# Editing a nanobody against bacterial thioredoxin

A tryptophan sits just before the first active-site cysteine of bacterial thioredoxin, offering a broad aromatic face to a binder. The binder here is a 124-residue nanobody. All structures and binding outcomes below are computed, not measured.

Target: MSNDAIELTTDNFEAEVLESDLPVVVDFWAEWCGPCKALSPLVDELAAEYDGQVKVGKVDIDSNTHLANEHRIQAVPTLIFFHKGHVLRRLTGNVSRSQLEEMFEQLVEVAEEDEA

Starting nanobody: QVQLVESGGGLVQTGDSLRLSCAASGRTSSIDVMGWFRQAPGKERELVAAIVVGDGITYYADFAKGRFTISRDNAKNMLYLRMSSLKPEDTAVYYCAAKVLYTYGGAVYLRSYWGQGTQVTVSS

Computed backbone of the complex, before any changes:
Amino acid sequence: MSNDAIELTTDNFEAEVLESDLPVVVDFWAEWCGPCKALSPLVDELAAEYDGQVKVGKVDIDSNTHLANEHRIQAVPTLIFFHKGHVLRRLTGNVSRSQLEEMFEQLVEVAEEDEA
Amino acid sequence: QVQLVESGGGLVQTGDSLRLSCAASGRTSSIDVMGWFRQAPGKERELVAAIVVGDGITYYADFAKGRFTISRDNAKNMLYLRMSSLKPEDTAVYYCAAKVLYTYGGAVYLRSYWGQGTQVTVSS
Repeated sequence: MSNDAIELTTDNFEAEVLESDLPVVVDFWAEWCGPCKALSPLVDELAAEYDGQVKVGKVDIDSNTHLANEHRIQAVPTLIFFHKGHVLRRLTGNVSRSQLEEMFEQLVEVAEEDEA
Repeated sequence: QVQLVESGGGLVQTGDSLRLSCAASGRTSSIDVMGWFRQAPGKERELVAAIVVGDGITYYADFAKGRFTISRDNAKNMLYLRMSSLKPEDTAVYYCAAKVLYTYGGAVYLRSYWGQGTQVTVSS
């Protein structure tokens, strides 16, 4: 787990995600999820690469059942992309590095347009 | 398709031990993960411990490590949680859970089944 990705819980989700000044990518995962473990290094790499532009957090769905239910998580991994408290995109399952980079770049572009 | 019934809760004193049981019935051969969750009044339901059916790998919440042990009896379709060194903060309703997993499109989908819960109260 990268030092740049935040552990998200029911207690800090509103402040860290919904009230964030930066766009946020949230990785919903579980210990028993093999594909989640395969995706994790890529998410960590991008969290470091986009530090200061995109906030990245991770939610363990077994430790945060209410939060997972609120976001209707029926499968893992699920990535949800937030800006200004609104969901912009959801991706479920495997994604390639290039697909994920494209989504991160789109978040940066949306955030820059709003600041202009 | 899966029914879960917990038992073994009750009122105990700080430092006591208690064993919870969960009987699974229905389509139990499809269960991939079982676990115990707890919910104290005014708090969120949280994982206590989980066990992967088949290979027996276990996972524990930090508060449970060293005090609680999850185990399963294959022949009886029973899940257990042995709790020792109980503290007042362990007071909660304890739920048995079972997860049926399937993989599609590189994602692991889950269906969760829950018991009705059993109350554990730890007095000081």

Numbering runs sequentially along each chain, not by an antibody scheme. The nanobody's CDR1 and CDR3 gather around target W32, while its framework meets target D62, T65 and H66. Each mutant is built from and compared with the incumbent, the best design so far.

## V33P/A107D

Binder V33 in CDR1 packs on target W32, and A107 in CDR3 rests on target T92. Here V33P/A107D lowers predicted binding sharply. No reliable pose emerges. Proline may distort the backbone, or aspartate may bring charge into a close contact; the pair cannot tell us which.

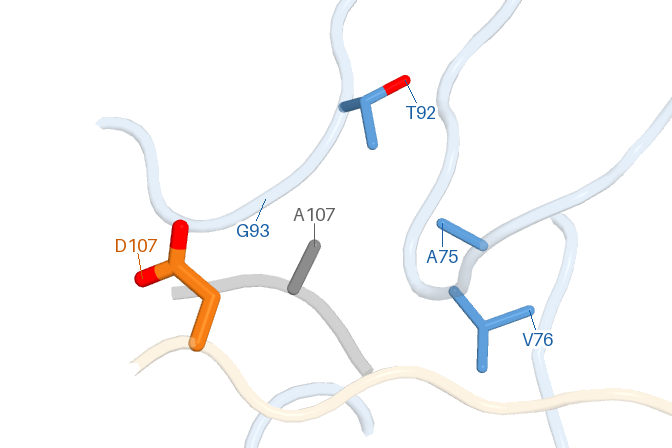
A107D laid onto the incumbent's pose near target A75, V76, T92 and G93, with the old side chain gray, the new one orange and target residues blue. Here and below, any dashes link polar atoms that lie close in one sampled model; the text goes by what most predictions agree on, which may be fewer bonds.

## L101F

Binder L101 in CDR3 also lies against target W32. The takeaway for L101F is that predicted binding deteriorates badly. The mutant finds no dependable placement, perhaps because a rigid ring fits this space less easily than leucine.

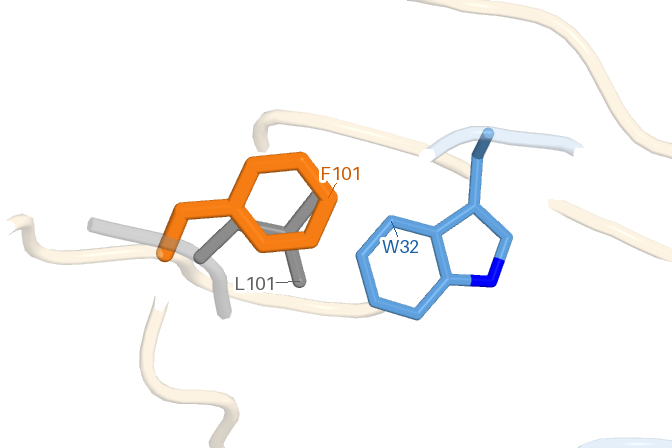
L101F beside target W32.

## Y109T

Binder Y109 in CDR3 packs on target A75. Carrying Y109T, the binder is expected to attach far less firmly. Its pose becomes uncertain. Threonine may be too short to cover A75 or support the surrounding loop.

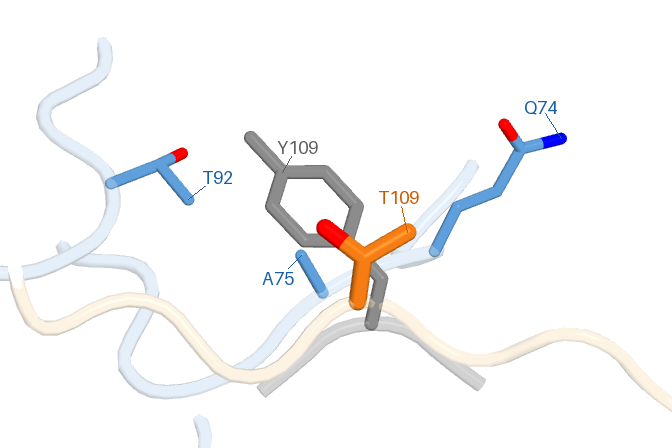
Y109T with target Q74, A75 and T92.

## V33I/K99Y

Binder V33 and CDR3 residue K99 both touch target W32, and K99 forms a salt bridge with target D62. With V33I/K99Y, the modelled hold is tighter, and this mutant becomes the incumbent.

Both new residues pack on W32, and Y99 hydrogen-bonds to D62. Binder L110 loses its packing on target Q74. More nonpolar surface against the tryptophan plausibly outweighs the lost salt bridge, though neither edit can be credited alone.

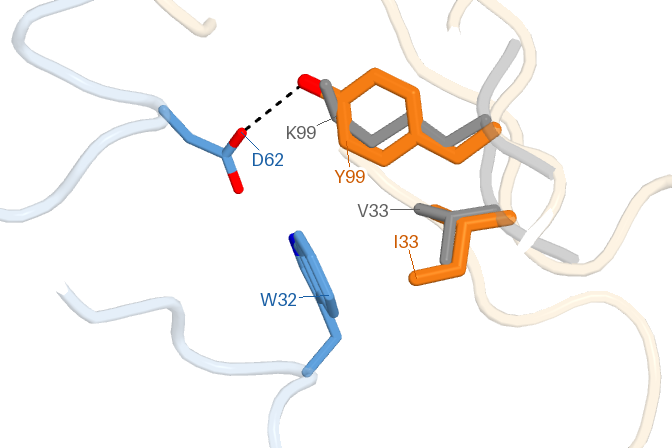
V33I and K99Y with target W32 and D62.

## G106E

Binder G106 in CDR3 only grazes target P35, P77, G93 and N94. In short, the prediction for G106E is much worse. No convincing complex forms. There may be no room for a side chain, or the loop may need glycine's backbone freedom.

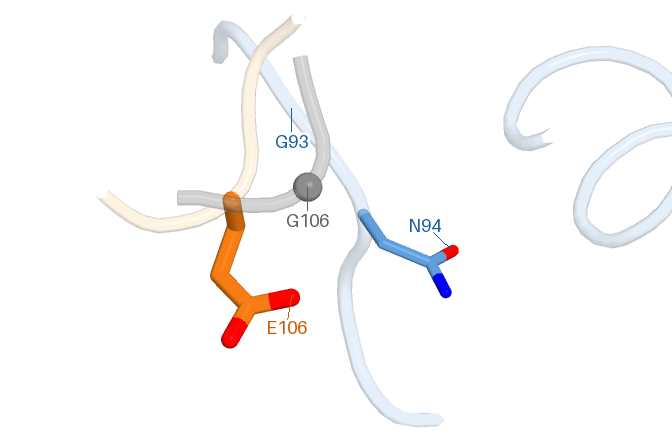
G106E near target G93 and N94.

## L110F

Binder L110 in CDR3 packs on target W32 and shares a backbone hydrogen bond with target Q74. Here L110F raises predicted binding greatly and joins the incumbent.

F110 keeps both interactions and adds packing on target I61, I73, Q74 and A75. The ring appears to fill a largely hydrophobic recess that leucine leaves partly empty.

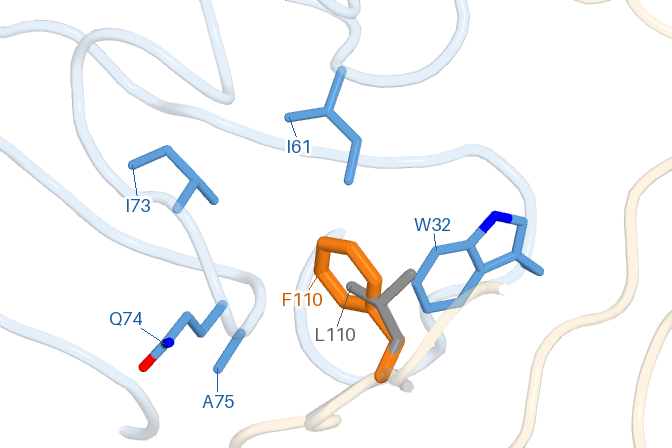
L110F among target W32, I61, I73, Q74 and A75.

## L101Y/A107S

Binder L101 contacts target W32, and A107 contacts target T92. The takeaway for L101Y/A107S is a steep fall in computed binding. No trustworthy pose remains. Both edits add a hydroxyl to a nonpolar contact and tyrosine adds considerable bulk, so either could be responsible.

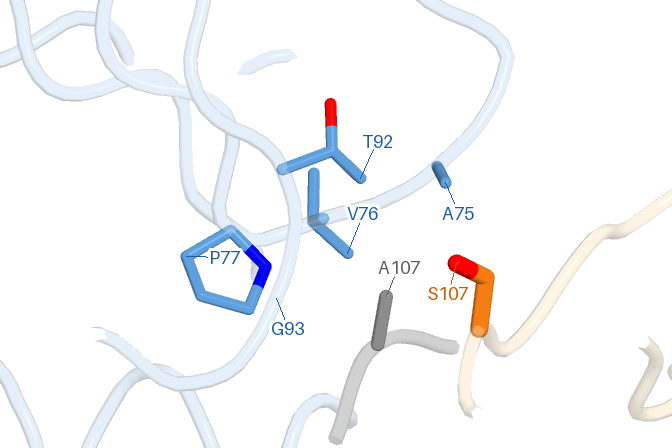
A107S laid onto the incumbent's pose near target A75, V76, P77, T92 and G93.

## L101F with I33, Y99 and F110 in place

Binder L101 still packs on target W32, now among different neighbours. Carrying L101F, this binder is predicted to attach less firmly. F101 does settle against W32 this time, but gains no new partner. The contacts do not explain the loss, though a poorer shape match would fit both attempts.

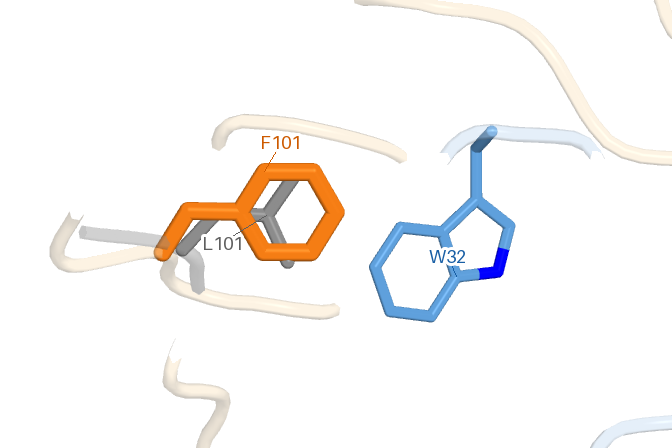
L101F against target W32.

## Y99Q/G105I

Binder Y99 packs on target W32 and hydrogen-bonds to target D62, while G105 in CDR3 makes a backbone hydrogen bond with target N94. Y99Q/G105I loosens the modelled hold.

Q99 still touches W32 but loses the D62 bond, and I105 keeps the N94 bond. Binder framework residue E44 also loses its packing on target N64 and its bonds to the backbone of target T65 and H66. Losing the tyrosine is a plausible cause, but isoleucine could also strain the loop.

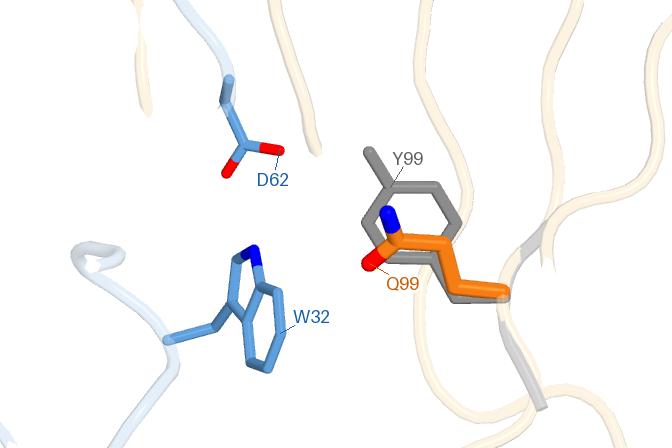
Y99Q with target W32 and D62.

## R111H

Binder R111 in CDR3 makes no lasting contact with the target. In a word, the prediction for R111H is neutral, so the incumbent stays. H111 makes no lasting contact either, which suggests that arginine's charge matters little here.

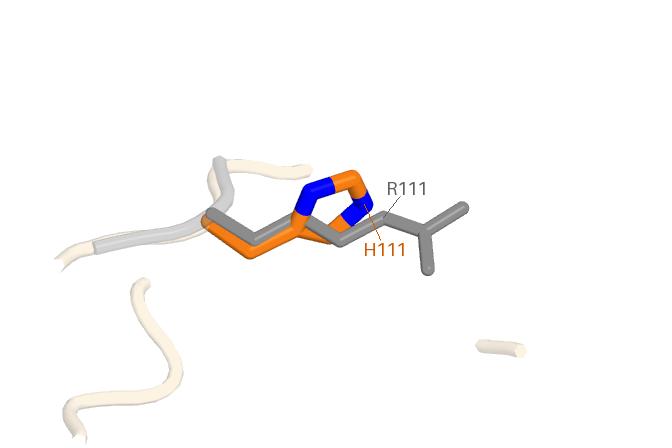
R111H, with no target residue close enough to draw.

## I33V/L101F

Binder I33 and L101 both pack on target W32. Here I33V/L101F lowers predicted binding. V33 now only brushes W32, F101 packs on it, and binder F110 picks up target V76. L101F alone already causes a comparable loss, so the cost of the shorter valine is unclear.

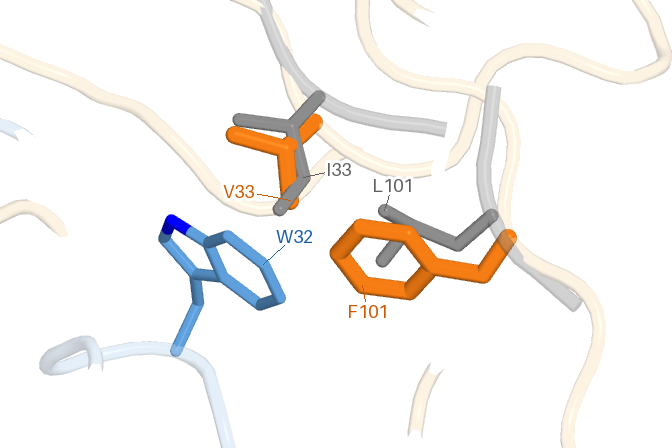
I33V and L101F around target W32.

## S112L

Binder S112 in CDR3 has no persistent target contact. The takeaway for S112L is that predicted binding improves, and the edit is carried forward. L112 has no persistent contact either, so the interface does not explain the gain. An effect on the loop's own packing is possible.

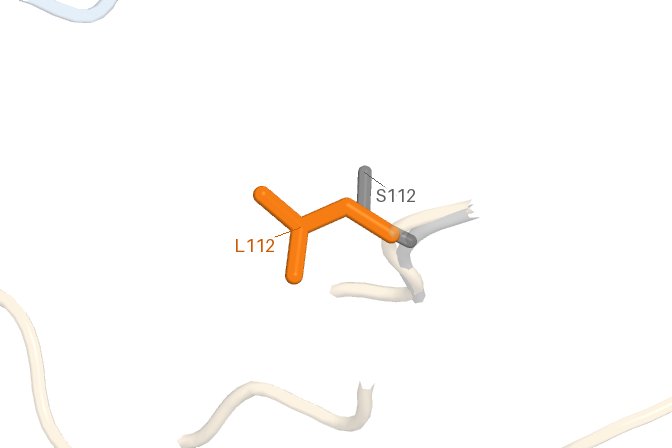
S112L, with no target residue close enough to draw.

## A107Y/F110Y

Binder A107 rests on target T92. F110 packs on target W32, I61, I73, Q74 and A75, and its backbone bonds to Q74. Carrying A107Y/F110Y, the binder is expected to attach much less firmly. It cannot be placed with confidence. Y107 may be too large, or Y110 may bury a hydroxyl without a partner.

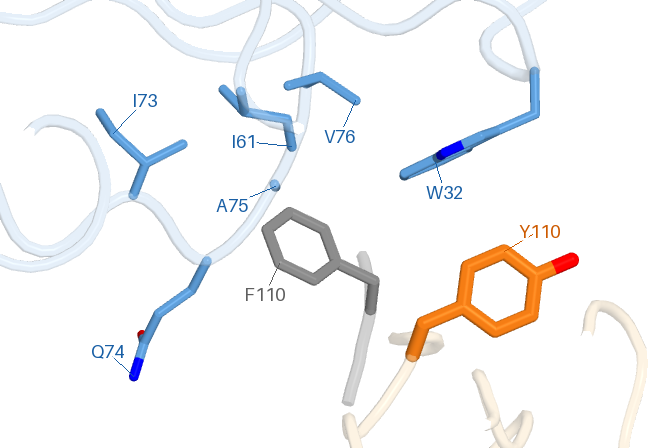
F110Y laid onto the incumbent's pose among target W32, I61, I73, Q74, A75 and V76.

## G106Y

Binder G106 skims target P35, P77, G93 and N94. With G106Y, the modelled hold is far looser. The pose is again unresolved. A neutral aromatic fares as poorly as glutamate, pointing to space or backbone geometry more than charge.

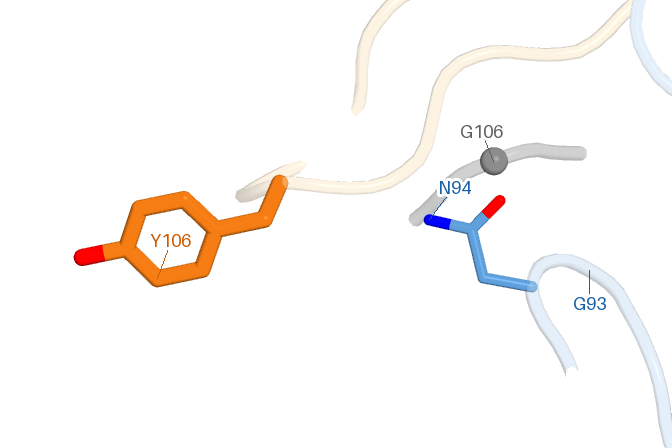
G106Y laid onto the incumbent's pose near target G93 and N94.

## I33A

Binder I33 lies against target W32. Summed up, the prediction for I33A is much worse. No stable placement is found. Valine and isoleucine both support a pose, so alanine is probably too short to brace the tryptophan.

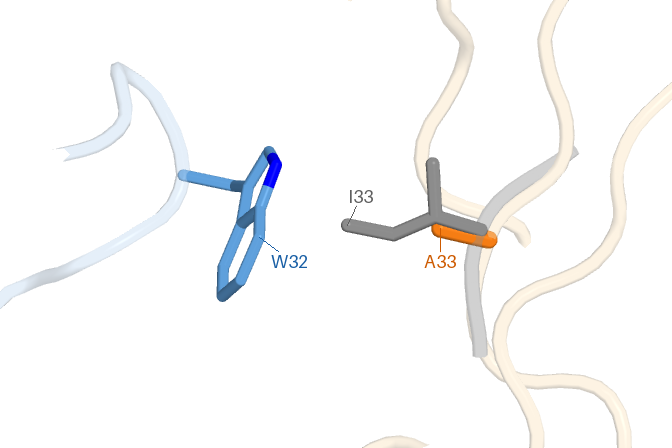
I33A laid onto the incumbent's pose beside target W32.

## L101F/F110W

Binder L101 touches target W32, while F110 occupies the neighbouring recess and bonds to the backbone of target Q74. Here L101F/F110W lowers predicted binding sharply.

F101 stays on W32. W110 keeps phenylalanine's packing partners and adds target V76, but the Q74 backbone bond disappears. In the framework, binder F37 leaves target T65, and binder E44 loses its bond to the backbone of target L67. The larger ring may push the binder out of position, although L101F carries its own penalty.

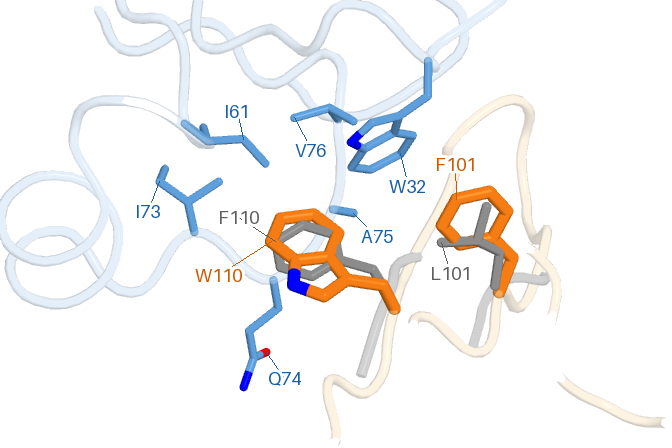
L101F and F110W with target W32, I61, I73, Q74, A75 and V76.

## The resulting design

The best design carries V33I/K99Y/L110F/S112L. It has a confidently modelled interface and is predicted to bind far better than the starting nanobody.

Final nanobody: QVQLVESGGGLVQTGDSLRLSCAASGRTSSIDIMGWFRQAPGKERELVAAIVVGDGITYYADFAKGRFTISRDNAKNMLYLRMSSLKPEDTAVYYCAAYVLYTYGGAVYFRLYWGQGTQVTVSS

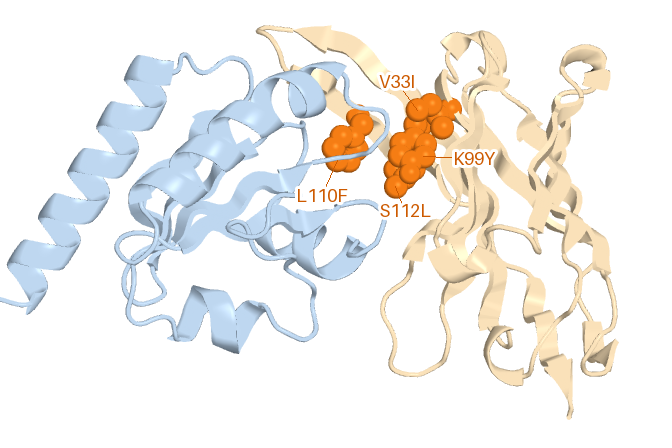
The whole final complex, with the target pale blue, the binder pale orange and side chains that differ from the start as orange spheres.

## What this target wants

The predictions favor close, mostly nonpolar packing around target W32. On the binder, that means a branched side chain such as isoleucine at 33, leucine at 101, and tyrosine at 99, which also reaches target D62. Phenylalanine at 110 gives the clearest single gain, apparently by filling the recess beside target I61 and I73. Y109 is worth keeping over target A75, and leucine is favored at 112 for reasons that remain unclear.

Backbone hydrogen bonds from binder G105, V108 and F110 to target N94, V76 and Q74 hold CDR3 in the model. Binder framework residues F37, E44, R45 and L47 form a second patch around target D62, T65 and H66, though none is tested by an edit.

The predictions argue against replacing G106 with a large residue, shrinking 33 to alanine or 109 to threonine, and placing an aromatic ring at 101. Replacing A107, or putting tyrosine or tryptophan at 110, also looks risky, although that evidence comes only from paired edits.